The target is a cytoplasmic protein from Gammaproteobacteria. Its binding site spans several helices and a stretch of strand, and mixes acidic side chains with nonpolar ones.

Target sequence: MESNIASSAVTITLNARLESERRIDLQDAITQVMEKLDKEIYVIGGETLLSEHGEPEKCKIQLAVDDANGENISLILQMISSMISPKGSKLHINNDEAEIEFGHEEGLAIYINGSDLSEDVYQNSDINEVIERCDELIEDIGTIQGTWDGSTETALYFYGESFAAMVELLQPYLDSEPLCQKARLVQIA

The starting design is a helical minibinder of 65 residues: NSSSKNLPRWKRRILKKKLKFLVMYVSKDPEIGEAILELIDSIDDDEFDEEQAEEVLELFLSLEQ

Structure prediction before any mutation:
């Protein structure tokens, strides 16, 4: 006996500040795994949600799922969460139906001041070295998932086990690094 | 293709996670899967790039054929 299984639209809203390239990277990973597993689960769209100043705030990945049963939904959540799992992320099945909240990682944004420090600091500093040092310092509990270049600040976005623990690991370096003076630290998830 | 060799470390870490994710979810033989995961872990984050990721993926798929 065969049964008809209706196709469903599944939308993942990640509470993650990801540039479009990183979001597309997630989409490609989903596609590659689902093709290998012979699942009828397809990426049909994506969107990066921006602030009025062009800063990433959230993103969406849209899937067409032939059978939106518990096994397939669990697989989708596991796949996304193994790559990034920010608190406040949501999965919606069809526009007006079930919403599943997911995510356990906390998020930290460091806004590096790009305009208010002395010229000598900017001339003698390399933000790529700062990014690399921060990544090394938190590597056991978190990951940098993106950056954003604003008109007066550069944002570094970290996701990990604990916002407080990431700040604790970073603070001595931030205090000593000239480029990080006047930086703002914000909890983003 | 040569531009990917100069990825910053944090992007190399993301690329490594993506490859491990693929191996973990599509491996048919647990022994091959574990061996490939160990190979990935043996490559320094500072040296991992898209070319190495493709080489490891090709090796993995060839072993699973």
């Amino acid at each position: 006996m065969e049964s008809n299984i209706a196709s469903s639209a599944v939308t993942i809203t990640l509470n993650a500040r990801l540039e479009s390239e990183r979001r597309i990277d997630l989409q490609d990973a989903i596609t590659q795994v689902m093709e290998k597993l012979d699942k009828e689960i397809y990426v049909i769209g994506g969107e990066t949600l921006l602030s009025e100043h062009g800063e990433p705030e959230k993103c969406k990945i849209q899937l067409a799922v032939d059978d939106a049963n518990g096994e397939n939904i669990s697989l989708i959540l596991q796949m996304i969460s193994s790559m990034i799992s920010p608190k406040g992320s949501k999965l919606h099945i069809n526009n007006d139906e079930a919403e599943i909240e997911f995510g356990h990682e906390e998020g930290l944004a460091i806004y590096i001041n790009g305009s208010d420090l002395s010229e000598d600091v900017y001339q003698n500093s390399d933000i790529n070295e700062v990014i690399e040092r921060c990544d090394e310092l938190i590597e056991d509990i978190g990951t940098i998932q993106g950056t954003w270049d604003g008109s007066t600040e550069t944002a570094l976005y970290f996701y990990g086990e604990s916002f407080a623990a990431m700040v604790e690991l970073l603070q001595p370096y931030l205090d000593s690094e000239p480029l990080c003076q006047k930086a703002r630290l914000v909890q983003i998830a | 293709n040569s531009s990917s060799k100069n990825l910053p470390r944090w992007k190399r870490r993301i690329l490594k996670k993506k490859l491990k994710f693929l191996v973990m979810y599509v491996s048919k033989d647990p022994e091959i899967g574990e061996a490939i995961l160990e190979l990935i872990d043996s490559i320094d984050d500072d040296e991992f790039d898209e070319e190495q990721a493709e080489e490891v993926l090709e090796l993995f798929l060839s072993l699973e054929q």

The structures here are models, and every effect on binding is predicted from them rather than measured. Each candidate is made from, and compared with, the best design so far, called the template.

## Candidate 1: K18Y

Binder K18 sits in the first helix, which faces the site, and rests against target A29. What does an aromatic ring do here?

Predicted affinity is about the same, so the template stays. Y18 reaches target D25, L26 and M83, while binder R13 loses its hydrogen bonds to the backbone of target E139 and G142. The gains and losses may cancel.

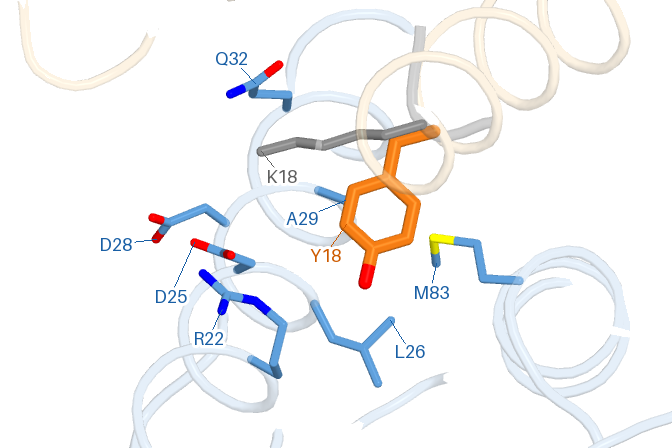
K18Y near target D25, L26, A29 and M83, with the old side chain gray, the new one orange and target residues blue. Here and below, any dashes link polar atoms that lie close in one sampled model; some don't hold up in repeat predictions, and the text doesn't count them.

## Candidate 2: K11H

Earlier in that helix, binder K11 only grazes target E19 and E21. Does replacing it with histidine matter?

The substitution is predicted to be harmful, and the binder cannot be placed reliably. Histidine is mostly uncharged, so it may forfeit an attraction to the glutamates that needs no close contact.

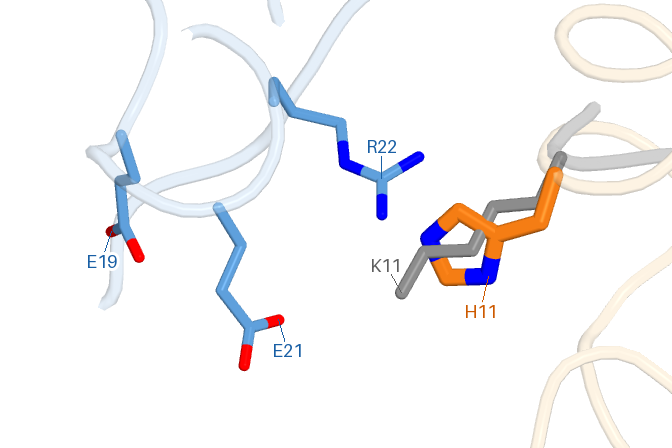
K11H beside target E19, E21 and R22.

## Candidate 3: I14E/K17T

Midway along the helix, binder I14 lies against target R22 and Q145, while K17 brushes target S82, M83, T143 and Q145. How do glutamate and threonine fare?

This candidate underperforms in silico, with no dependable binding geometry. Despite the nearby arginine, position 14 may need nonpolar bulk more than a negative charge, though K17T could contribute.

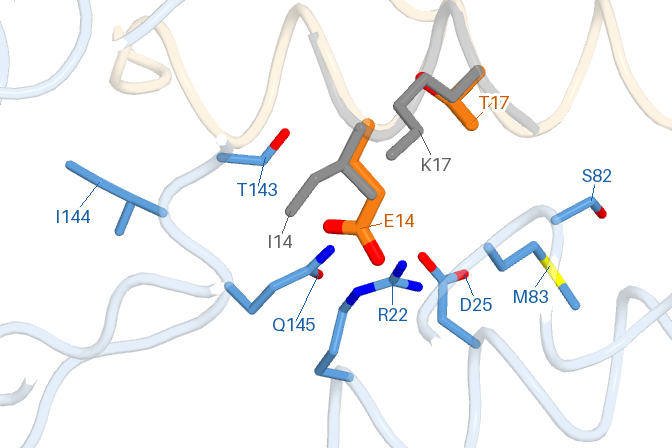
I14E/K17T overlaid on the template's pose, near target R22, M83 and Q145.

## Candidate 4: R13N/F21T

Binder R13 forms a salt bridge with target D135 and hydrogen bonds to the target backbone. Two turns along, binder F21 touches target V33, M79, S82 and M83. What happens when both become small and polar?

Predicted affinity is lower, and the binder's placement is uncertain. Losing the charge pair, the nonpolar contact or both could be responsible.

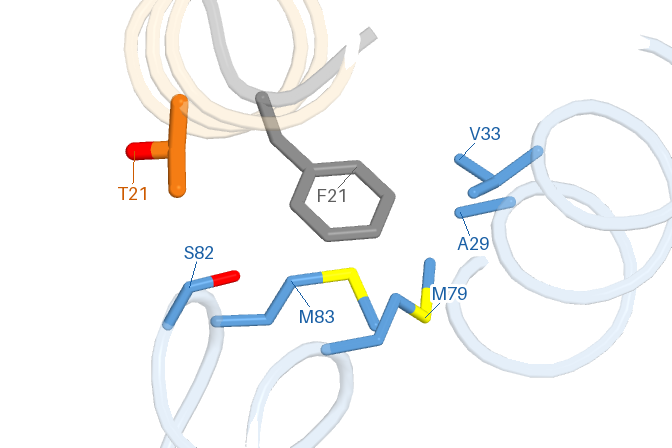
F21T among target V33, M79, S82 and M83.

## Candidate 5: W10E/L61D

Binder W10 lies across target I131, D135 and the strand from I144 to G146. In the binder's third helix, L61 just reaches target K36. How are two acids received?

The pair is predicted to weaken binding, and no clear pose emerges. Trading a broad ring for a negative charge beside target D135 is the likelier cause, although neither substitution is tested alone.

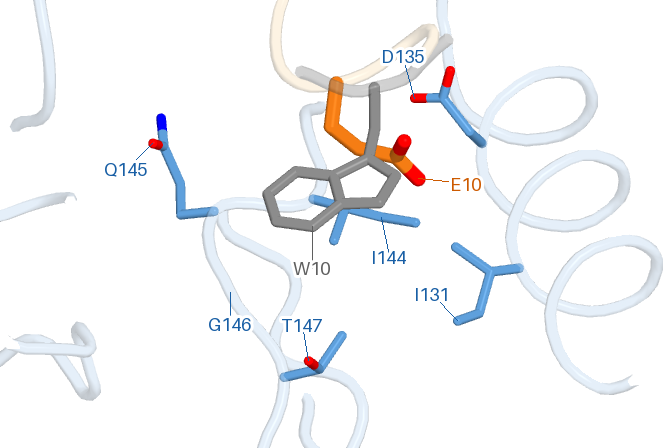
W10E overlaid on the template's pose, near target I131, D135 and I144 to T147.

## Candidate 6: F21V

Binder F21 presses its ring against target V33, M79, S82 and M83. What follows if it becomes valine, smaller but still nonpolar?

This candidate far outperforms the template in silico and replaces it. V21 keeps contact with target S82 and M83. Binder Y25 now meets target V33 and hydrogen bonds to S82, and binder K17 settles against target M83. The smaller side chain probably lets its neighbors sit closer.

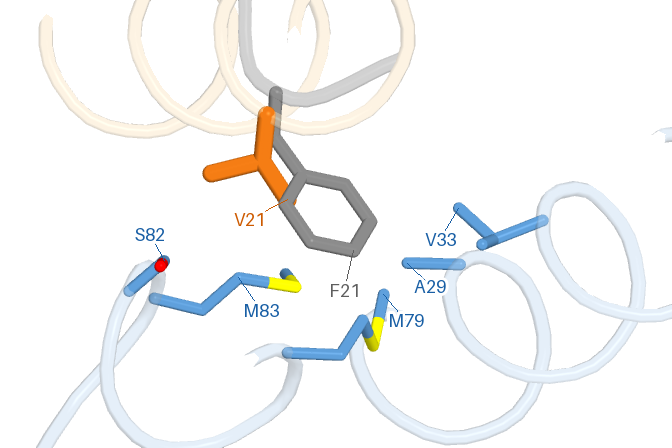
F21V among target V33, M79, S82 and M83.

## Candidate 7: R9H/L22S

Near the start of the first helix, binder R9 forms salt bridges with target D135 and E139. Farther along, binder L22 touches target Q32 and V33. Can histidine and serine fill these roles?

Predicted affinity is much lower, and the models offer no reliable pose. The pair plausibly removes both charge attraction and nonpolar contact, in unknown shares.

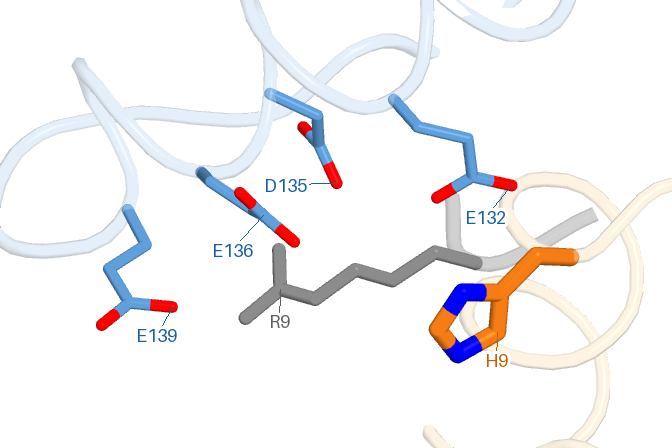
R9H beside target E132, D135, E136 and E139.

## Candidate 8: I14L/Y25G

Binder I14 touches target R22 and Q145. Late in the same helix, Y25 nestles among target V33, L75, Q78 and M79, with hydrogen bonds to target S82 and the Q78 backbone. What do leucine and glycine change?

Together they are predicted to weaken binding greatly. L14 keeps the same partners, but G25 makes no lasting contact. The emptied patch is the likely problem, and glycine may also loosen the helix.

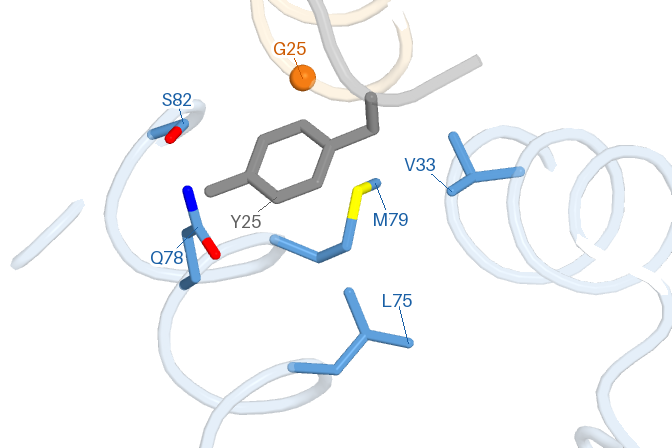
Y25G facing target V33, L75, Q78, M79 and S82.

## Candidate 9: R13L

Binder R13 pairs with target D135 and hydrogen bonds to the backbone of target E139 and G142. Can leucine, a good helix former, take its place?

This single substitution is predicted to be very harmful, leaving the pose unresolved. Leucine offers neither charge nor side-chain hydrogen bonds, which this acidic region appears to need.

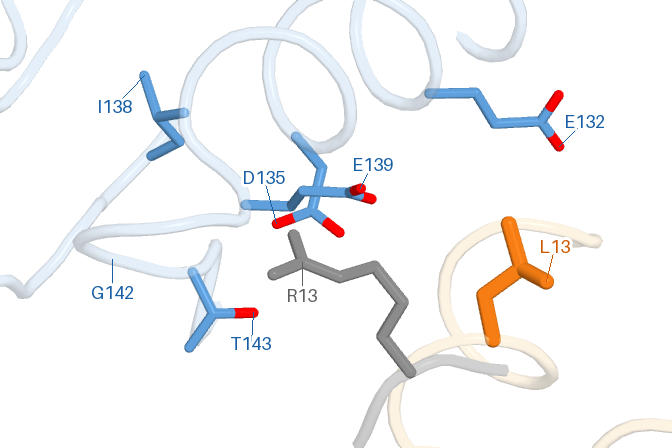
R13L near target D135, E139, G142 and T143.

## Candidate 10: V21D

Binder V21 sits against target S82 and M83. How does aspartate, similar in size but charged, compare?

It underperforms by a wide margin in silico, with no trustworthy placement. Burying a charge beside methionine probably strips away water without supplying a partner in return.

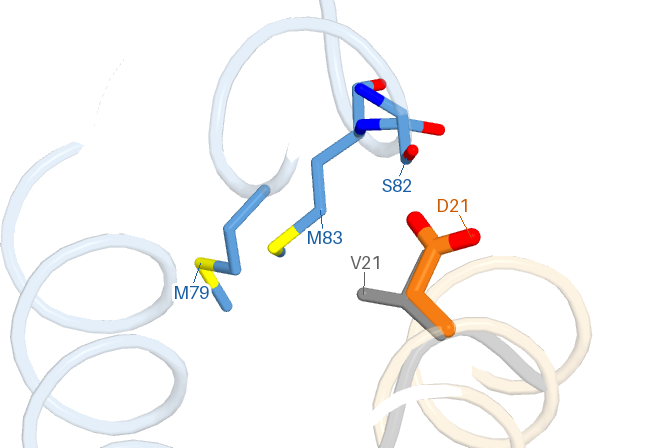
V21D overlaid on the template's pose, near target M79, S82 and M83.

## Candidate 11: R13N/K17R

Binder R13 holds target D135, and binder K17 leans on target M83. What if the arginine effectively moves one turn along the helix?

Predicted affinity is far lower. R17 hydrogen bonds to the backbone of target S82, but N13 scarcely reaches target D135, and binder R9 loses its salt bridges. The new bond apparently cannot replace the hold on the acidic region.

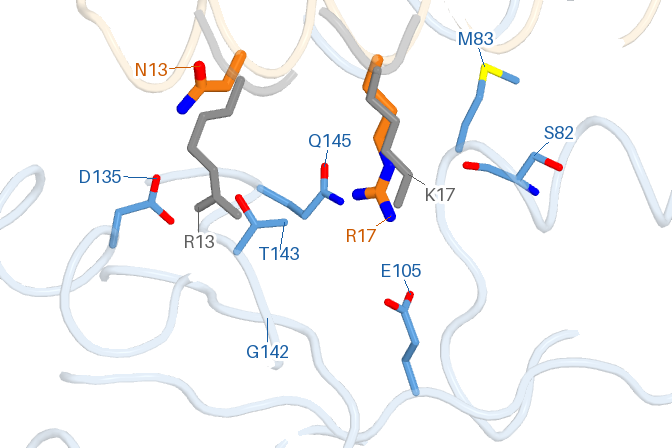
R13N/K17R with target S82, M83, D135 and T143.

## Candidate 12: K18Y/Y25I

Binder K18 touches target A29, while binder Y25 covers the patch around target V33, L75 and M79. What comes of tyrosine at 18 with isoleucine at 25?

The pair is predicted to be harmless, with no clear gain, and the template stays. Y18 again reaches target D25, L26 and M83, whereas I25 touches only target M79. Added contact at one position may offset the loss at the other.

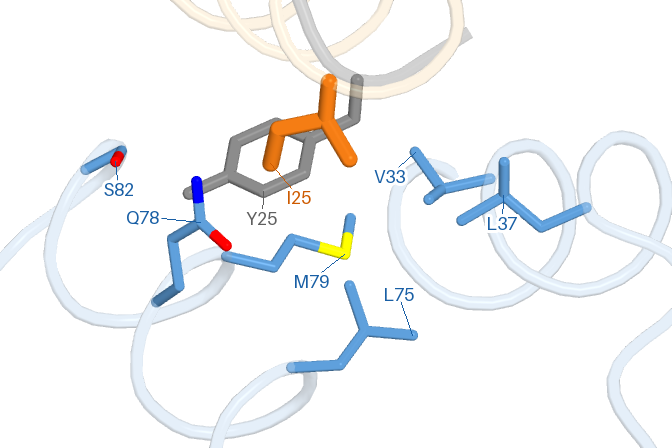
Y25I facing target V33, L75, Q78 and M79.

## Candidate 13: I14T/V26F

Binder I14 rests on target R22 and Q145, and binder V26 meets target K36. How does the interface respond to a polar residue at 14 and a ring at 26?

The substitutions are predicted to weaken binding sharply, and the binder adopts a different pose. T14 touches target T143 and hydrogen bonds to the I144 backbone, while F26 lands on target Q78 and M79. Either change might disfavor the earlier fit.

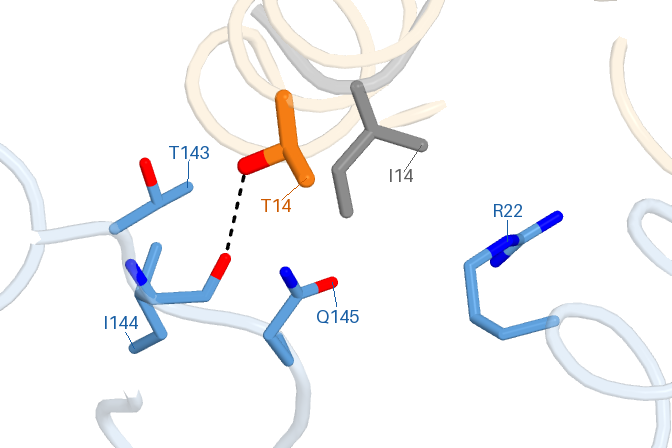
I14T near target R22, T143, I144 and Q145.

## Candidate 14: I14L/Y25F

Binder I14 contacts target R22 and Q145, and binder Y25 supplies both a ring and hydrogen bonds to target Q78 and S82. What happens with leucine at 14 and a ring lacking its hydroxyl at 25?

Predicted affinity is higher, and this becomes the template. L14 keeps the same partners, and F25 fits among target V33, L75, Q78, M79 and S82. Binder R9 and W10 gain backbone hydrogen bonds to target E132, though R9 loses its salt bridge to target D135.

Candidate 8 differs only by its glycine at 25, so phenylalanine is much preferred to having no side chain there. The gain over the previous template could come from either substitution.

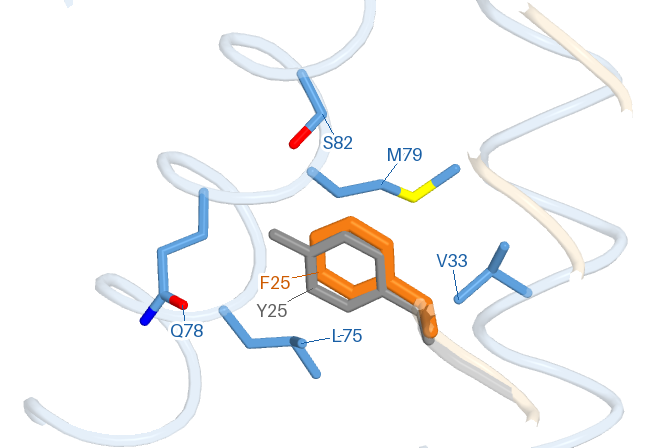
Y25F facing target V33, L75, Q78, M79 and S82.

## Candidate 15: R9G/R13A

Binder R9 now hydrogen bonds to target E132 through its backbone, and binder R13 still pairs with target D135. What does trimming both arginines do?

The candidate underperforms in silico. G9 retains the backbone bond, but A13 has no stable contact. That points to the lost salt bridge, in line with R13L, although removing the charge at 9 may also count.

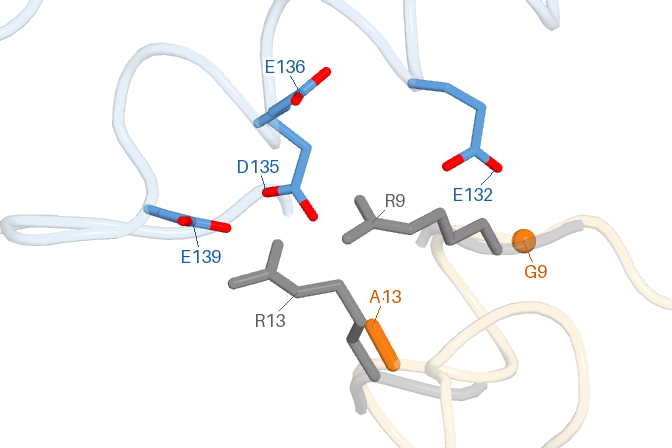
R9G/R13A beside target E132, D135, E136 and E139.

## Candidate 16: K17Q/L22I

In this template, binder K17 hydrogen bonds to target T143, and binder L22 lies against target A29, Q32 and V33. How do a neutral amide and a differently branched side chain perform?

The pair is predicted to be helpful and is carried forward. Q17 hydrogen bonds to target R22 and touches M83, I22 keeps the same partners, and binder K11 gains a salt bridge to target E19. Glutamine may suit the target's arginine better than lysine does, but its effect is not isolated.

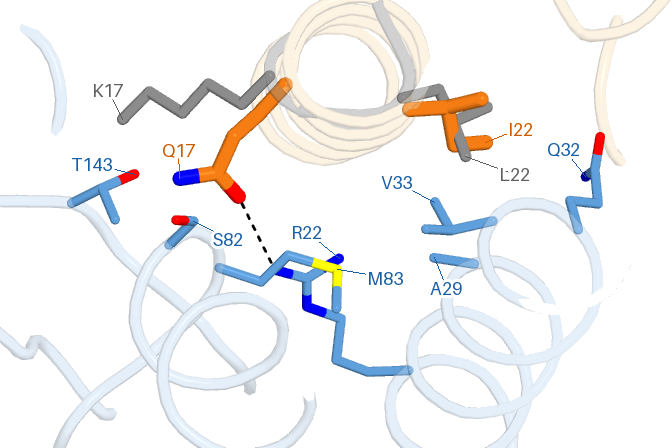
K17Q/L22I with target R22, A29, Q32, V33, M83 and T143.

## Candidate 17: R9V/K18I

Binder R9 contacts target E132, while binder K18 now forms a salt bridge with target D25 and touches D28. What if both become nonpolar?

Predicted affinity is much lower, and the pose shifts. V9 loses steady contact, I18 meets target A29, Q32 and V33, and binder W10 leaves target I131 and E132 for R22 and D25. One or both positive charges may help keep the helix aligned.

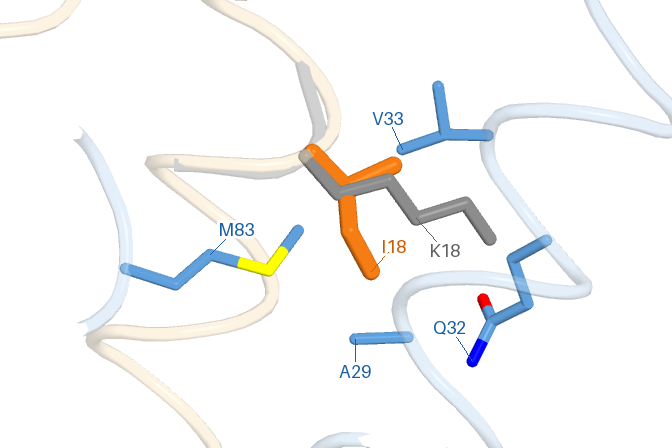
K18I near target A29, Q32, V33 and M83, with the template overlaid on the candidate's pose.

## The resulting design

Candidate 16 is the best overall. It carries I14L/K17Q/F21V/L22I/Y25F, has a confidently modeled interface and far outperforms the starting design in silico.

Final sequence: NSSSKNLPRWKRRLLKQKLKVIVMFVSKDPEIGEAILELIDSIDDDEFDEEQAEEVLELFLSLEQ

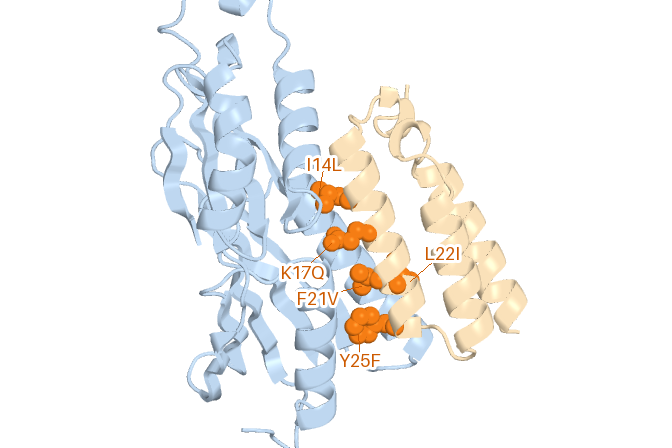
The final complex, with the target pale blue, the binder pale orange and side chains that differ from the start as orange spheres.

The predictions favor one binder helix whose chemistry changes along its length. At one end, W10 spreads over target I131 and the neighboring strand, R13 pairs with target D135, and R9 lies against target E132. Positive charges at binder positions 11 and 18 meet target E19, E21 and D25, although tyrosine is tolerated at 18 in earlier templates. In the middle, the models favor a nonpolar residue at 14, and glutamine at 17 in combination with isoleucine at 22.

At the other end, they favor nonpolar side chains of fitting size: a small valine at 21 against target S82 and M83, an aliphatic residue at 22 against target V33, and a substantial side chain such as phenylalanine at 25, where no hydroxyl seems necessary. Binder V26 borders this patch at target K36.

The clearest changes to avoid, each predicted to be harmful on its own, are leucine for R13, histidine for K11 and aspartate at 21, where phenylalanine also trails valine by far. Glycine at 25 is strongly disfavored too. With less certainty, the paired substitutions warn against an acid at 10, polar residues at 14 or 22, a large ring at 26, and making both 9 and 18 nonpolar.